Biochemist: The target comes from an XRCC1-like DNA repair protein: MKKVTNHNVPFSKVMDKVVFVISGIQNPERRELREKALEMGAKYKADWDDSCTHLICAFVNTPKYLQVIAKKGRIVTKQWINDCHSRKKLLPWRK

The starting minibinder is: MSEEALELIEKLTKEAKKVAKRLLKEYGFDLESDEAQDVKDFVIDLYVMARMGSSKEAIAKLKKRYKKMLEKQNPILVKIVDEAIKILLS

The predicted pose of the binder on its target:
């Protein structure tokens, strides 16, 4: 039996536990980011709710930003999405 | 942030969202579209900041931001944000 020291997650499941909202980013970039995350298995929501895990945002200290932090959601930037997509891995969400 | 402040933000967010959705619908926008989400976000942020005593400078900066973002996309979206805030702060 082969011992796996690094589990290879299929690209389509890299973000299977990610439920995300996007704020402050315009199309076409917004659509491109959404498509990359969906390709990795994430689920998109238009509005934040209790199922959401990540807020992809361009602006800090907005009321939405503060609500997400208070609800222990994870704040990420577009660069996190692009890096995960490029490297085909779920990277640490903290900057 | 105190539990009371978070509860107030949530209450104000619901109020702002309700007015923004009503206006978006009246103007014929798809409530699930990206532009509708942007309008809702700006109305929420402006309303909450005004009600919780944010500085005039912070509010003016946000006003410049939403006008810049939305005007090139569709000037009607700027009108919807302005109308929603007028209703909410009347």

Where do they meet?

Structural biologist: Binder helix 2 runs past the target's Arg30, Ser23, Lys64 and Pro63. Helix 1 meets target Gln67, Ala70 and Lys71, while helix 3 reaches loop residues Gln26 and Phe59. All structures and binding effects here are model predictions, and experiments might disagree.

Biochemist: What do phenylalanine in place of the binder's Leu6 and arginine in place of Lys40 do?

Structural biologist: They are computed to be neutral. Phe6, in helix 1, touches target Lys71 as well as Ala70, and Arg40, in helix 2, forms a salt bridge with target Asp47, which lysine only grazed. Neither is kept.

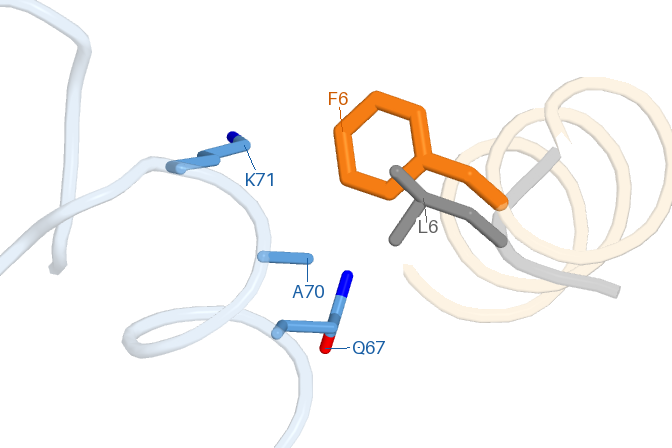
Phenylalanine (new, orange) replaces Leu6 (old, gray) near target Gln67, Ala70 and Lys71 (blue). The close-ups each come from a single predicted structure, whose polar contacts are dashed; only those that persist from model to model count as bonds in the text.

Biochemist: And alanine in place of Leu6, with tyrosine in place of Lys40?

Structural biologist: That is computed to be unfavorable. The binder cannot be placed reliably, so its contacts offer no explanation.

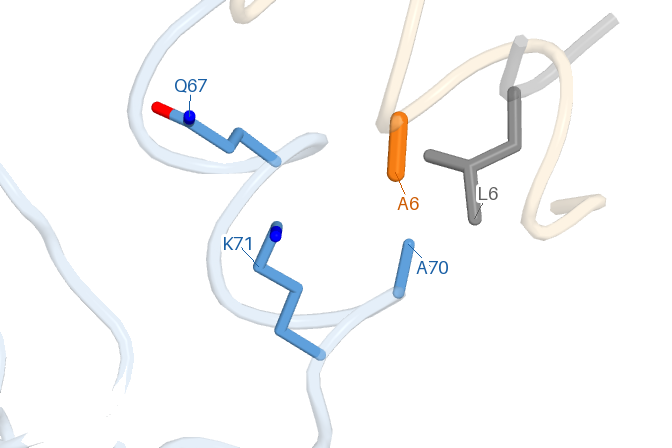
Alanine replaces Leu6 near target Gln67, Ala70 and Lys71.

Biochemist: Glutamate in place of Asp41 in helix 2, and glutamine in place of Met69 in helix 3?

Structural biologist: Computed to be neutral, so not retained. Asp41 bonded to target Ser23 and Lys64; as the binder shifts, the longer glutamate bonds to target Arg30 and the Gly24 backbone instead. Gln69 keeps target Gln26 but loses Gly24.

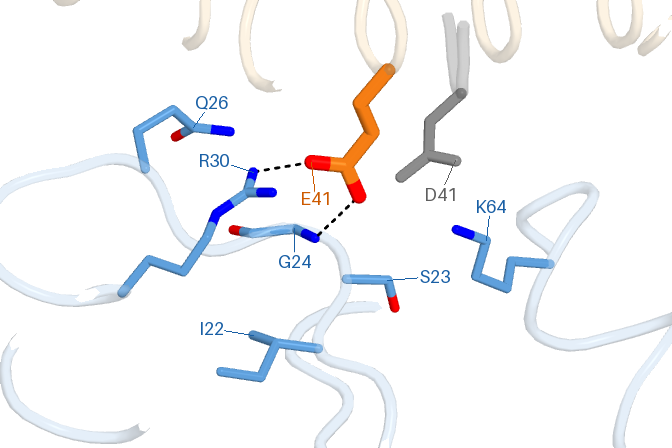
Glutamate replaces Asp41 near target Ser23, Gly24, Arg30 and Lys64.

Biochemist: Glutamine in place of Glu10, plus glutamate in place of Asp38?

Structural biologist: The computed effect is negligible, although these positions lose their salt bridges to target Lys71 and Arg30, respectively. Glu38 rests against target Gln26 instead. The starting design stays.

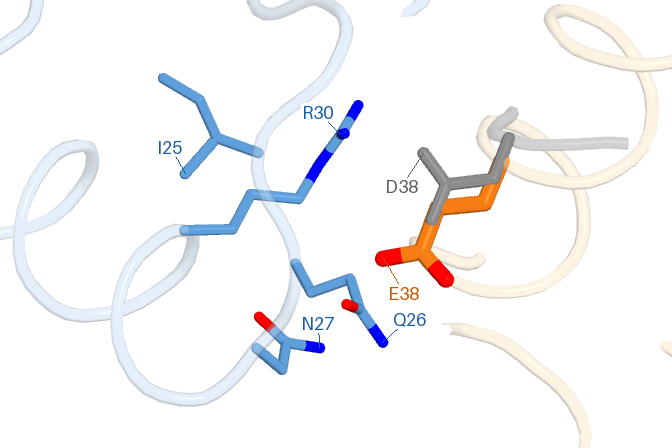
Glutamate replaces Asp38 near target Gln26 and Arg30.

Biochemist: What about arginine in place of Lys40, with valine in place of Ile44?

Structural biologist: This is computed to be favorable and becomes the best design so far. Arg40 bridges to target Asp47, and binder Gln37 gains hydrogen bonds to target Ile22, Arg30 and Tyr44. Position 44 stays off the target with either side chain. Arginine brought no gain alongside Phe6, so it cannot take sole credit.

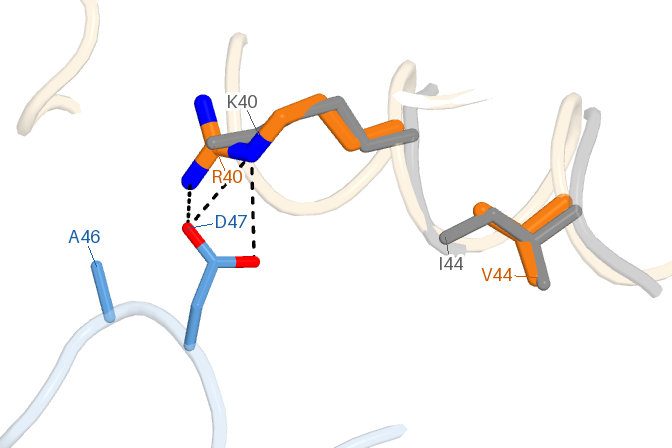
Arginine replaces Lys40 and valine replaces Ile44, with target Ala46 and Asp47 shown.

Biochemist: From there, glutamate in place of both Asp34 and Arg65?

Structural biologist: The pair is computed to be strongly unfavorable. Yet Glu34, in helix 2, retains target Asn27, Arg30 and Arg34, and Glu65, in helix 3, still touches target Phe59. Binder Gln37 loses its bond to Arg30, but the contacts hardly explain so large a drop.

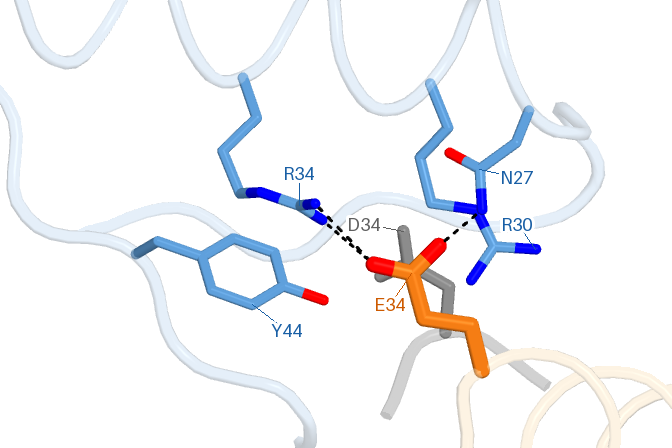
Glutamate replaces Asp34 near target Asn27, Arg30 and Arg34.

Biochemist: Alanine in place of Glu10, and glutamine in place of Met69?

Structural biologist: Computed to be strongly unfavorable. Alanine cannot form the salt bridge to target Lys71, and position 69 loses its backbone hydrogen bond to target Gln26. Binder Gln37 also lets go of target Ile22 and Arg30, so the disturbance seems to spread.

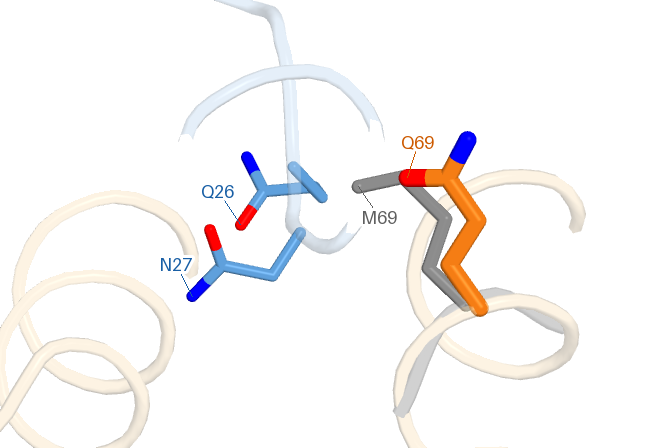
Glutamine replaces Met69 near target Gln26 and Asn27, with the old binder overlaid on the new pose.

Biochemist: Valine in place of Arg40, with phenylalanine in place of Asp41?

Structural biologist: That design is computed to be unfavorable. Val40 abandons target Asp47, while Phe41 trades polar bonds to target Ser23 and Lys64 for contact with Val21, Ser23 and Asp47. Binder Gln37 loses its bonds to the target backbone, perhaps displaced by the bulky ring.

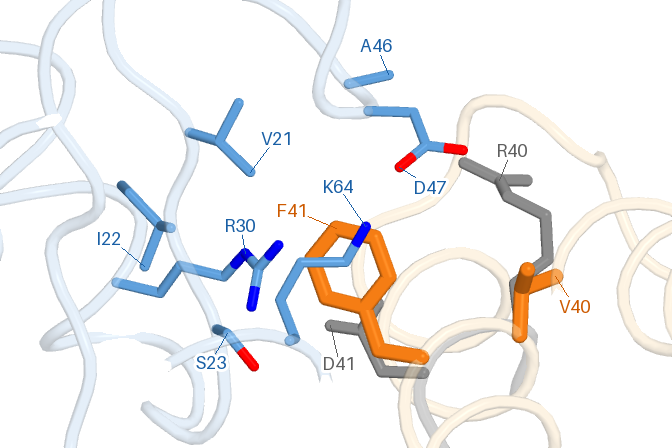
Phenylalanine replaces Asp41 and valine replaces Arg40 near target Val21, Ser23, Asp47 and Lys64.

Biochemist: How do lysine in place of Glu10 and asparagine in place of Arg40 fare?

Structural biologist: They are computed to be unfavorable. The salt bridges to target Lys71 and Asp47 disappear, and Lys10 only brushes target Gln67. A positive charge may be unwelcome near Lys71.

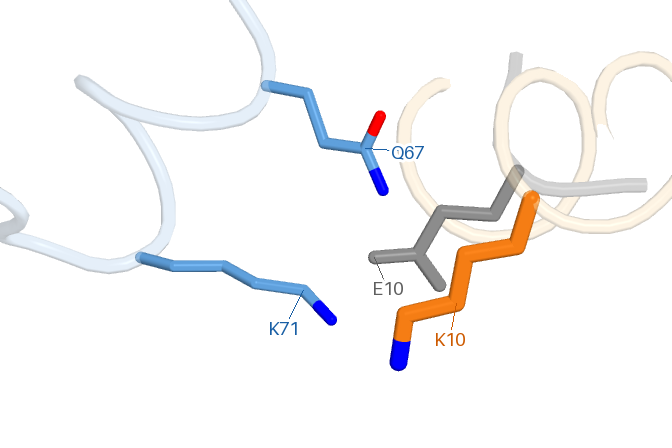
Lysine replaces Glu10 near target Gln67 and Lys71.

Biochemist: Threonine in place of Leu6, and glutamate in place of Arg65?

Structural biologist: This is computed to be unfavorable. The shorter threonine leaves target Ala70, and binder Met1 leaves target Leu66. Glu65 still touches target Phe59, but both designs carrying it suffer, perhaps because arginine suits an aromatic neighbor better.

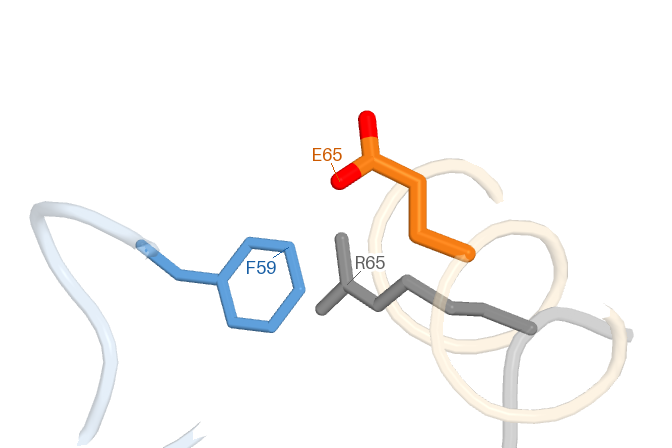
Glutamate replaces Arg65 beside target Phe59.

Biochemist: Valine in place of Asp45, with threonine in place of Met69?

Structural biologist: These swaps are computed to be unfavorable. Val45, in helix 2, largely withdraws from target Pro63, and binder Met49 loses it too, though Ile9 and Val44 move in. Thr69 touches target Gln26 without the backbone hydrogen bond, and binder Glu10 loses its salt bridge.

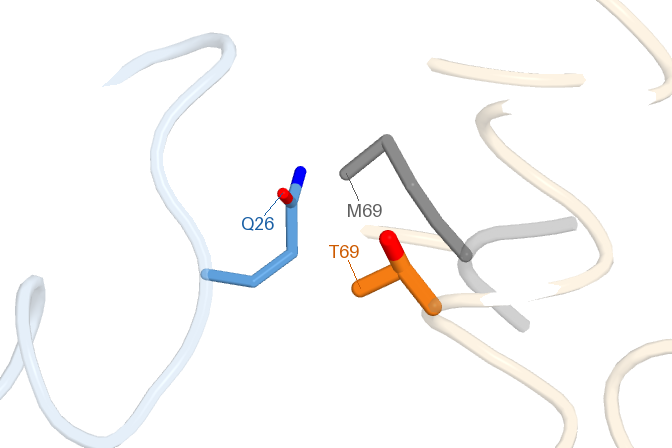
Threonine replaces Met69 beside target Gln26.

Biochemist: Leucine in place of both Ile9 and Asp41?

Structural biologist: That is computed to be strongly favorable, giving a new best design so far. Leu9, like isoleucine, lies against target Gln67. Leu41 gives up polar bonds but nestles against target Ser23 and Lys64, and binder Asp45 gains a hydrogen bond to the Lys64 backbone. Removing a negative charge near target Asp47 may help, with leucine perhaps fitting better than phenylalanine, though neither swap appears alone.

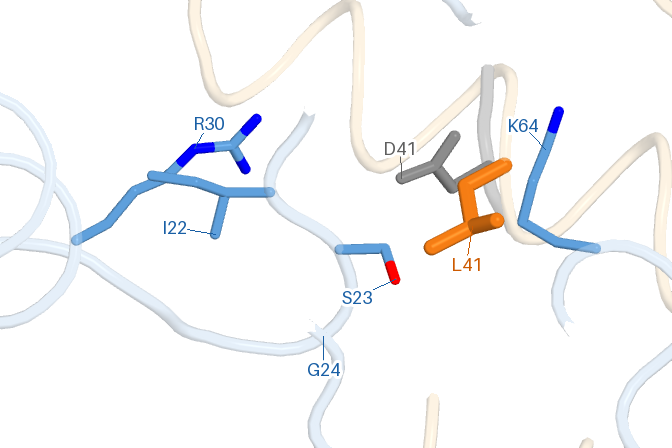
Leucine replaces Asp41 near target Ser23 and Lys64.

Biochemist: Building on that, serine in place of Thr13 and aspartate in place of Glu32?

Structural biologist: They are computed to be favorable, and both join the best design so far. Neither position, in helix 1 and a loop respectively, holds the target before or after, so the effect is presumably indirect. Binder Met1 gains target Ala70 and Glu10 bonds to target Gln67, while binder Lys17 loses a salt bridge to target Asp47.

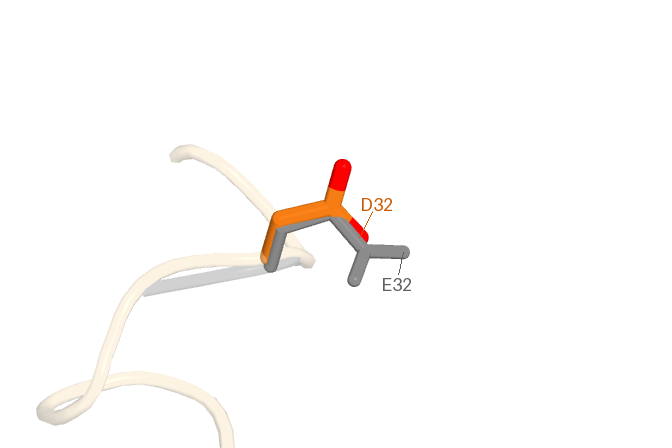
Aspartate replaces Glu32, with no target residue close enough to show.

Biochemist: Proline in place of Met1, and isoleucine in place of Leu9?

Structural biologist: Computed to be strongly unfavorable. Ile9 still meets target Gln67, but proline loses methionine's contacts with target Leu66 and Ala70. That hydrophobic patch may need a long side chain, although undoing Leu9 could also contribute.

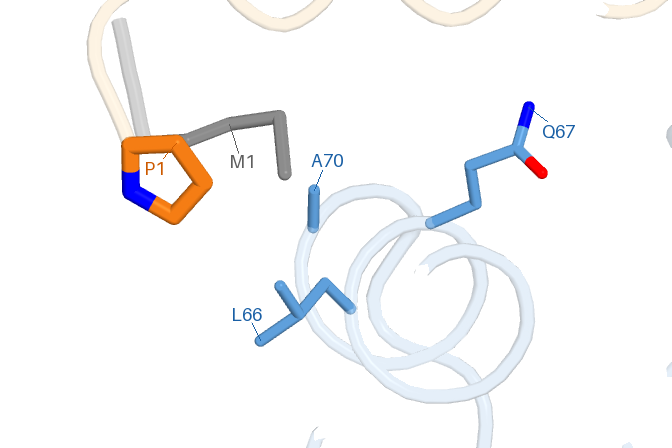
Proline replaces Met1 near target Leu66, Gln67 and Ala70.

Biochemist: Serine in place of Gln37, with asparagine in place of Arg40?

Structural biologist: The pair is computed to be neutral and is not kept. Serine preserves glutamine's hydrogen bonds to target Arg30 and the Ala46 backbone. Asn40 loses target Asp47, but binder Lys17 takes over that salt bridge, possibly compensating.

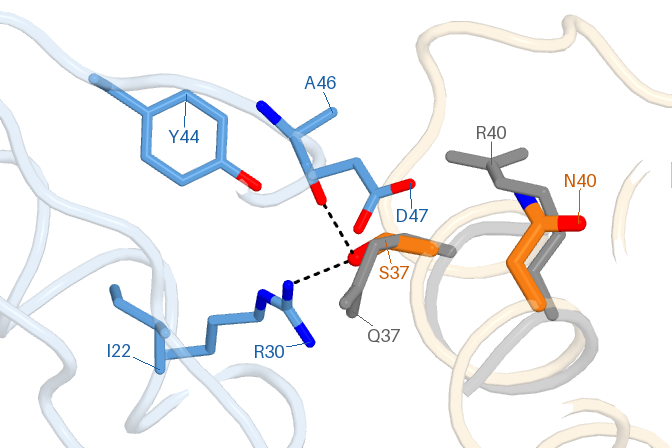
Serine replaces Gln37 and asparagine replaces Arg40 near target Arg30, Ala46 and Asp47.

Biochemist: Alanine in place of Glu10, and glutamate in place of Leu41?

Structural biologist: This is computed to be strongly unfavorable. Ala10 loses target Gln67 and Lys71. Glu41 stays against target Ser23 and bonds to the Gly24 backbone, but leaves Lys64. Both designs with Ala10 fall sharply whereas the one with Gln10 holds steady, suggesting that polarity or length matters there more than charge.

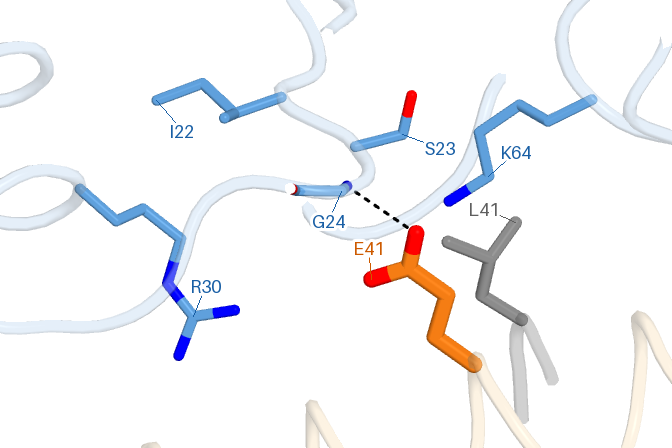
Glutamate replaces Leu41 near target Ser23, Gly24 and Lys64.

Biochemist: Glutamate in place of Leu41, now with histidine in place of Tyr66?

Structural biologist: It is computed to be unfavorable. Glu41 hydrogen-bonds to target Ser23 but loses Lys64. In helix 3, the smaller histidine loses tyrosine's contact with target Phe59, and binder Met69 leaves that ring too, so lost nonpolar contact may be the cost.

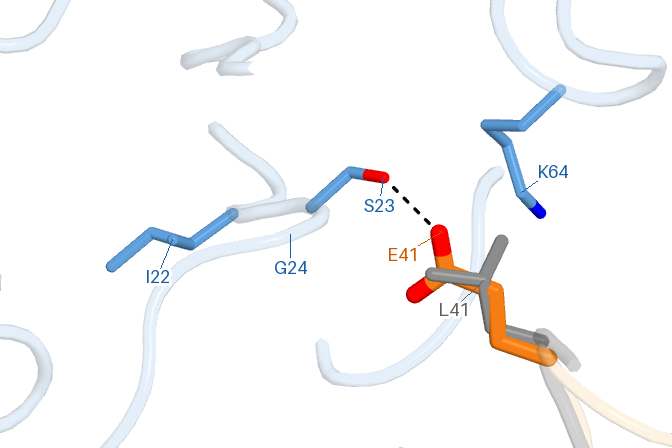
Glutamate replaces Leu41 near target Ser23 and Lys64.

Biochemist: Which design comes out best overall?

Structural biologist: The one carrying Leu9, Ser13, Asp32, Arg40, Leu41 and Val44. It is computed to be much more favorable than the start, with a confidently predicted interface: MSEEALELLEKLSKEAKKVAKRLLKEYGFDLDSDEAQDVRLFVVDLYVMARMGSSKEAIAKLKKRYKKMLEKQNPILVKIVDEAIKILLS

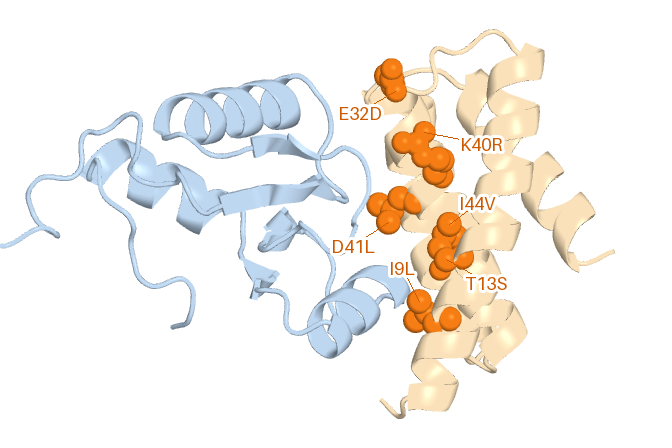
The final complex shows the target in pale blue, the binder in pale orange and the changed side chains as orange spheres.

Biochemist: So what does this target want from a binder?

Structural biologist: The predictions favor a largely nonpolar core, with the caveat that swaps always come in pairs. Binder Leu41 meets target Ser23 and Lys64, Val48 and Met49 join Asp45 over target Pro63, and Arg65, Tyr66 and Met69 gather around target Phe59. Hydrophobic Met1, Leu6 and Leu9 cover the target helix from Leu66 to Lys71.

Around that core, they favor acidic groups at binder positions 34 and 38 facing target Arg30, hydrogen bonding at 37, a long polar side chain at 10, and a positive partner for target Asp47, from Arg40 or perhaps Lys17. They argue against an acid at 41 or 65, phenylalanine at 41, alanine or lysine at 10, and shorter side chains at 1, 6 or 66.